Side-chain changes in a nanobody against Replication factor A protein 3

The target is Replication factor A protein 3 from Komagataella: MNAIRVDASVLGRFTTSPIKLIGKVVHHDSRTAQVESNGKVTVNLASERDEDLQNGYFYEFVGKVKDDGSVQEFSRTSMGNALDERALKVLVQQVHAHSELFY

The starting binder is a nanobody (VHH): QVQLVEYGGGSVQAGGYLRLSCVASGSTSNIYLTGWYRQAPGKERELVASILSSGSTSYADSVKGRFTISRDNAKNTVYLQMNSLKPEDTAVYYCAALWLGSGFRLYWGQGTQVTVSS

The modelled site lies near the target's C-terminus. It is mostly helical from Arg86 to Phe102, with Asp84 and His98 in loops, and it mixes hydrophobic and polar side chains. Residues are numbered sequentially along each chain, not by an antibody scheme. All structures and binding effects here are computed, and none has been measured.

Each variant is built on the baseline, the best design so far, and compared with it. The first baseline is the starting nanobody, which cannot be placed on the target with confidence, so its residues have no dependable contacts.

1. S56G removes the side chain of the binder's Ser56, in CDR2, which has no established partner on the target. The variant is predicted to bind worse, and its position stays uncertain. Glycine gives up a hydroxyl and loosens the backbone, either of which could be the cost.

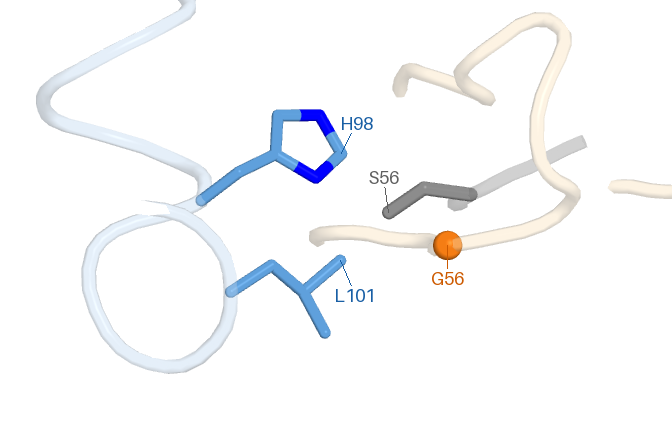
The S56G change near the target's His98 and Leu101, with the old side chain in gray, the new residue in orange and target residues in blue. These views use one predicted model apiece and draw its polar contacts as dashes; only those that persist from model to model count as bonds in the text.

2. R105Y exchanges a positive charge in CDR3 for an aromatic ring, at a position with no known contacts. The change is predicted to be neutral and is not kept. Tyr105 only grazes the target's Ala87, which suggests that the ring finds little to bury itself against.

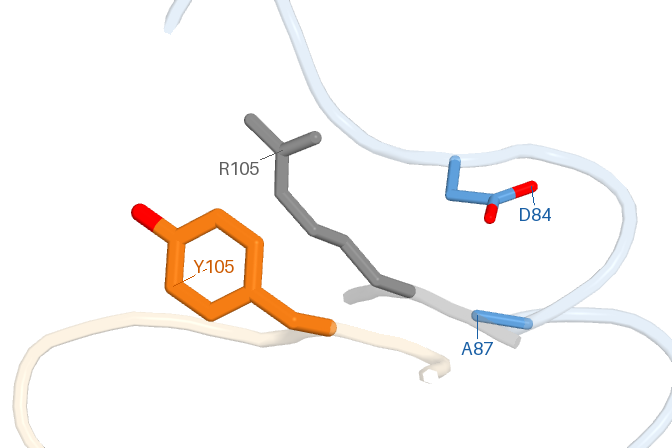
The R105Y change, with the target's Asp84 and Ala87.

3. S54D puts a negative charge in CDR2, where Ser54 has no assigned contact. This is expected to hurt. A carboxylate is costly to take out of water unless it finds a partner, but with no reliable placement of the variant, that explanation is a guess.

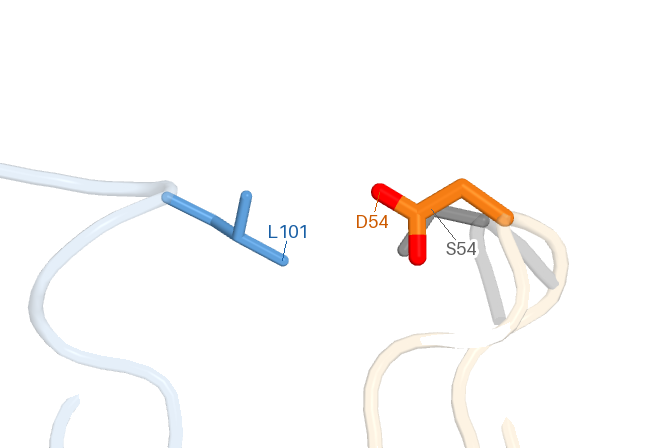
The S54D change near the target's Leu101, with the old binder overlaid on the new pose.

4. T57I+L106P alters Thr57 in CDR2 and Leu106 in CDR3, neither with a defined contact. Together they are predicted to diminish binding, and the docking remains unresolved. Proline restricts the backbone and might distort CDR3, though its effect cannot be separated from that of the isoleucine.

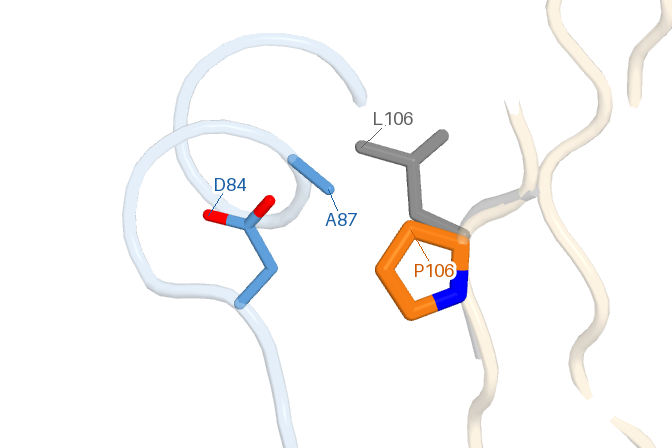
The L106P change near the target's Asp84 and Ala87, with the old binder overlaid on the new pose.

5. S50H replaces the small Ser50 of CDR2, whose partners are undetermined in the baseline, with an imidazole ring. The change is predicted to be deleterious, and no trustworthy pose emerges. Histidine can still form hydrogen bonds, so its greater size or different geometry may be the problem.

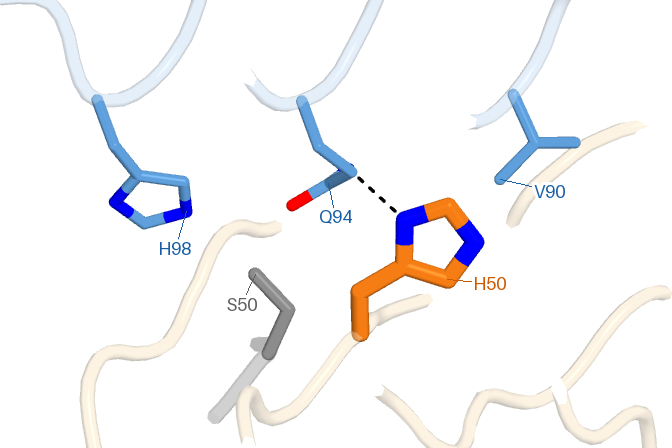
The S50H change, with the target's Val90, Gln94 and His98.

6. L106F swaps the aliphatic Leu106 of CDR3, again without established contacts, for an aromatic residue. Predicted binding is about the same, so leucine stays. Phe106 rests against the target's Ala87 and Val90. These nonpolar neighbors suit a ring, but apparently no better than they suit leucine.

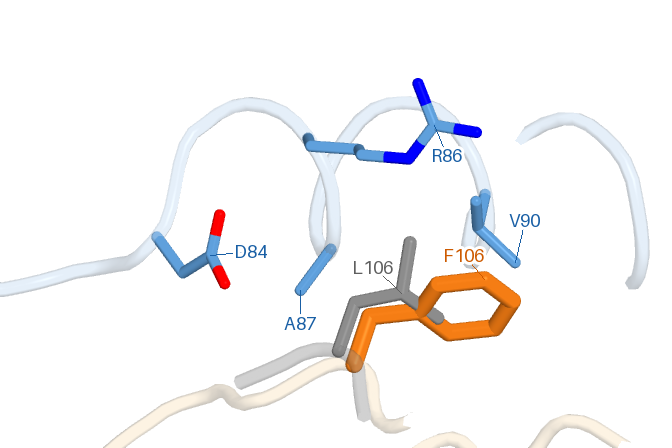
The L106F change, with the target's Asp84, Arg86, Ala87 and Val90.

7. S50Y+S58F turns two CDR2 serines, both without assigned partners, into aromatics. The pair is predicted to destabilize the complex, and the binder is still not placed with confidence. Crowding at position 50 would agree with the S50H result, but Phe58 may share the blame.

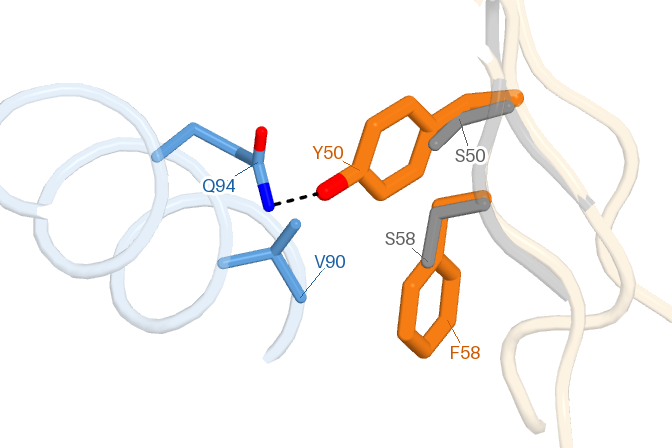
The S50Y+S58F changes near the target's Val90 and Gln94, with the old binder overlaid on the new pose.

8. L33V shortens Leu33 in CDR1, which has no dependable contact, by one carbon. The variant is predicted to bind better and becomes the baseline. The nanobody now has a credible pose, with Val33 against the target's Gln94. A compact, beta-branched side chain may let the surrounding binder surface settle closer to the helix.

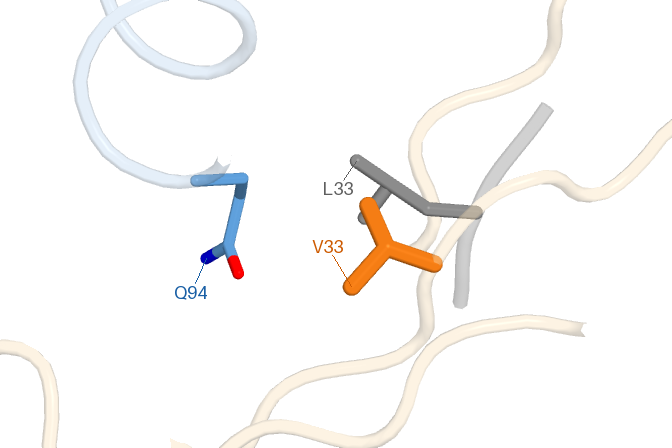
The L33V change, with the target's Gln94.

9. V33Y puts a large aromatic in place of the CDR1 valine that touches the target's Gln94. The change is expected to hurt, and Val33 is retained. The pose becomes uncertain again. With both leucine and tyrosine faring worse than valine, the likely lesson is that space here is limited.

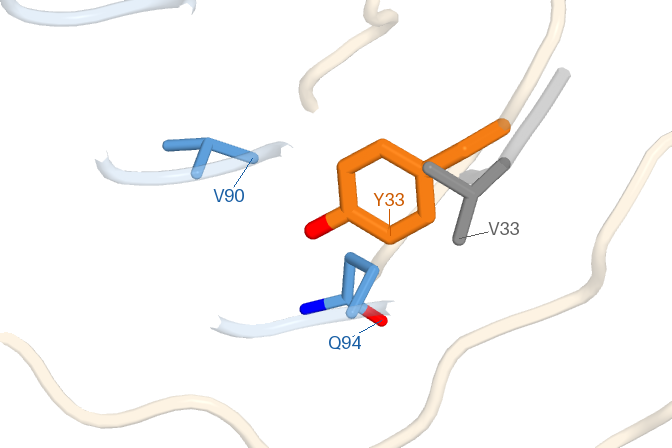
The V33Y change, with the target's Val90 and Gln94.

10. L52Y replaces the CDR2 leucine that lies against the target's His98 and Phe102. The variant is predicted to bind far worse and can no longer be docked reliably. An aromatic partner might seem natural for these rings, but tyrosine is longer, more rigid and tipped with a hydroxyl. It probably cannot fit where leucine does.

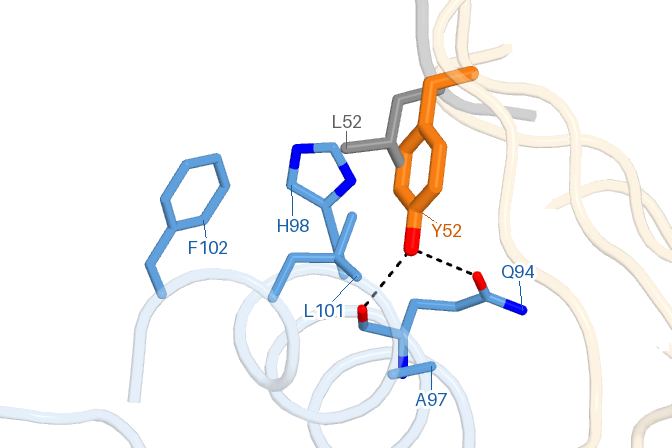
The L52Y change, with the target's Gln94, Ala97, His98, Leu101 and Phe102.

11. F104L trims the CDR3 phenylalanine that contacts the target's Ile22, Leu88 and Leu91. The change is predicted to be neutral and is set aside. Leu104 keeps Leu88 and Leu91 and trades Ile22 for Ala87. This patch seems to want hydrophobic bulk without requiring a ring.

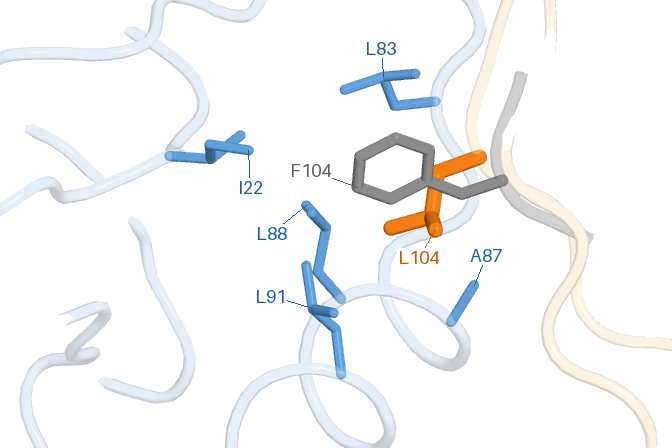
The F104L change, with the target's Ile22, Leu83, Ala87, Leu88 and Leu91.

12. L98Y alters the binder's Leu98, in CDR3, which nestles among the target's Ala87, Val90 and Leu91. The change is predicted to be strongly deleterious, and confidence in the pose is lost. Leucine matches this aliphatic face of the helix, whereas tyrosine probably overfills the space or buries an unpaired hydroxyl.

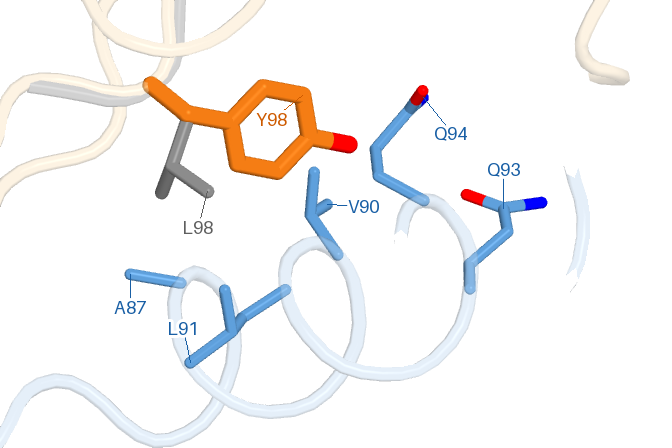
The L98Y change near the target's Ala87, Val90, Leu91, Gln93 and Gln94, with the variant overlaid on the earlier design's pose.

13. T57L+F104M changes Thr57 in CDR2, which just brushes the target's His98, and Phe104 in CDR3, which meets the target's Ile22, Leu88 and Leu91. The pair is predicted to boost binding, and both changes join L33V in the baseline. Leu57 still makes only glancing contact with His98. Met104 lies on Ala87, Leu88 and Leu91, while the binder's Leu98 loses touch with Val90. Flexible methionine may mold itself well to the patch, but leucine reached the same residues without a predicted gain. The contacts therefore do not explain the result, and neither change can be credited alone.

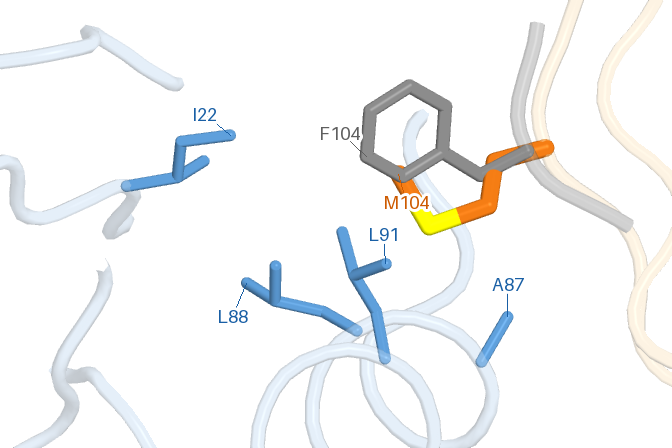
The F104M change, with the target's Ile22, Ala87, Leu88 and Leu91.

14. S50M+S56F replaces two CDR2 serines with hydrophobic residues. Ser50 forms hydrogen bonds to the target's Gln94 and His98, and Ser56 forms one to His98 while touching Leu101. The variant is predicted to destabilize the complex severely and has no dependable pose. Neither new side chain can replace a hydroxyl, and both need more room. Their effects are not separable, but the earlier losses with S50H and S56G also suggest that each serine matters.

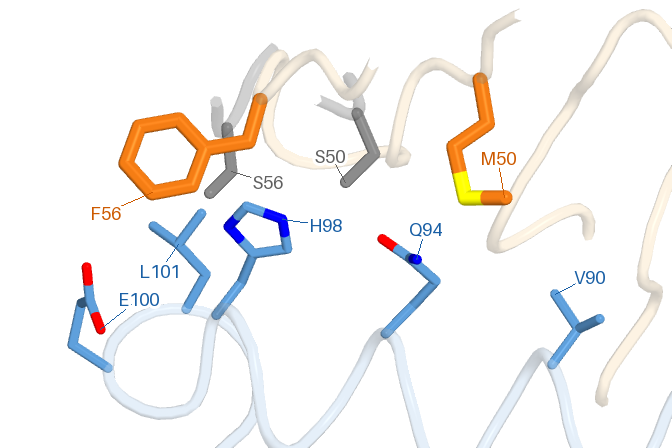
The S50M+S56F changes, with the target's Val90, Gln94, His98, Glu100 and Leu101.

15. V33N+R105L changes Val33 in CDR1, which sits against the target's Gln94, and Arg105 in CDR3, which lightly touches the target's Asp84 and Ala87. Predicted binding falls sharply, and the placement becomes unreliable. Asparagine is the likelier cause, since it puts a polar amide at a sensitive position and R105Y was tolerated. However, R105Y was tried on the starting design, so a cost from Leu105 remains possible.

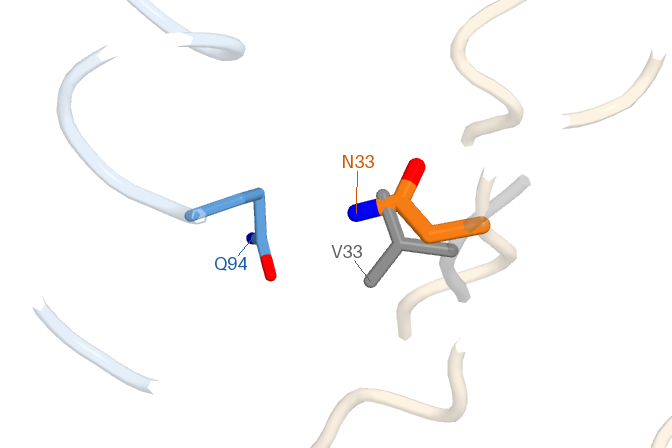
The V33N change, with the target's Gln94.

16. Y32F removes the hydroxyl from Tyr32 in CDR1, whose side chain contacts the target's Leu91. The change is predicted to be beneficial and enters the baseline. Phe32 keeps Leu91 and also reaches the target's Phe102. Without a polar tip that needs water or a partner, the ring can probably settle more fully against these hydrophobic residues.

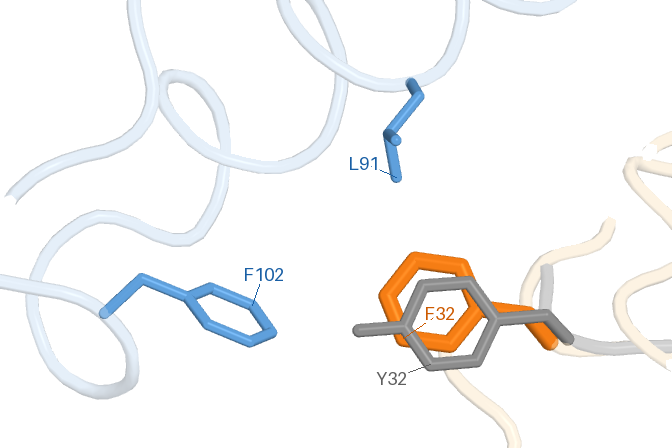
The Y32F change, with the target's Leu91 and Phe102.

The best design overall carries Y32F+L33V+T57L+F104M: QVQLVEYGGGSVQAGGYLRLSCVASGSTSNIFVTGWYRQAPGKERELVASILSSGSLSYADSVKGRFTISRDNAKNTVYLQMNSLKPEDTAVYYCAALWLGSGMRLYWGQGTQVTVSS

It is predicted to bind far better than the starting nanobody, although its modelled interface is only moderately confident.

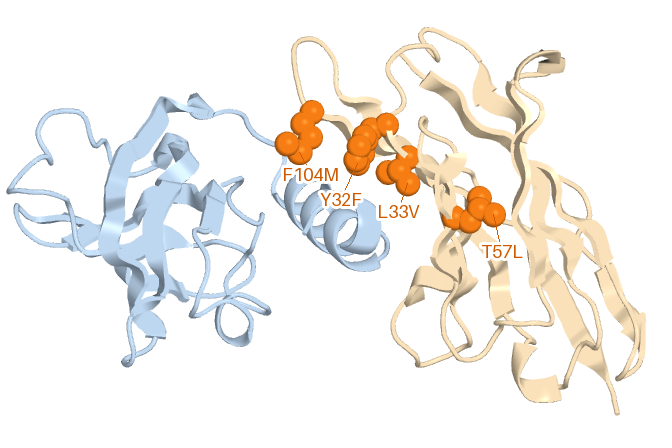
The whole final complex, with the target in pale blue, the binder in pale orange and the side chains that differ from the start as orange spheres.

The predictions favor a binder that covers the target's hydrophobic patches with closely fitting nonpolar side chains. In CDR3, Leu98, Met104 and Leu106 share the surface formed by the target's Arg86, Ala87, Leu88, Val90 and Leu91. Position 98 favors leucine over tyrosine, while positions 104 and 106 accept aliphatic or aromatic residues. The binder's Phe32 spans the target's Leu91 and Phe102 and does better without a hydroxyl, and its Leu52 fits against His98 and Phe102.

Around the target's Gln94 and His98, the predictions favor small side chains. The binder's Val33 supplies compact packing, and Ser50, Ser56 and Ser58 supply hydrogen bonds, the last to the backbone of the target's Ala97. The framework also contributes, though it was never varied: Tyr37 forms hydrogen bonds to Gln93 and Gln94, and Leu47 lies against Gln93. Binder positions 57 and 105 are peripheral in the model.

The predictions argue against tyrosine at binder positions 33, 52 and 98, against enlarging Ser50, and against glycine at 56 or aspartate at 54. Proline at 106, asparagine at 33 and phenylalanine at 56 or 58 are also suspect, though each appeared only alongside another change.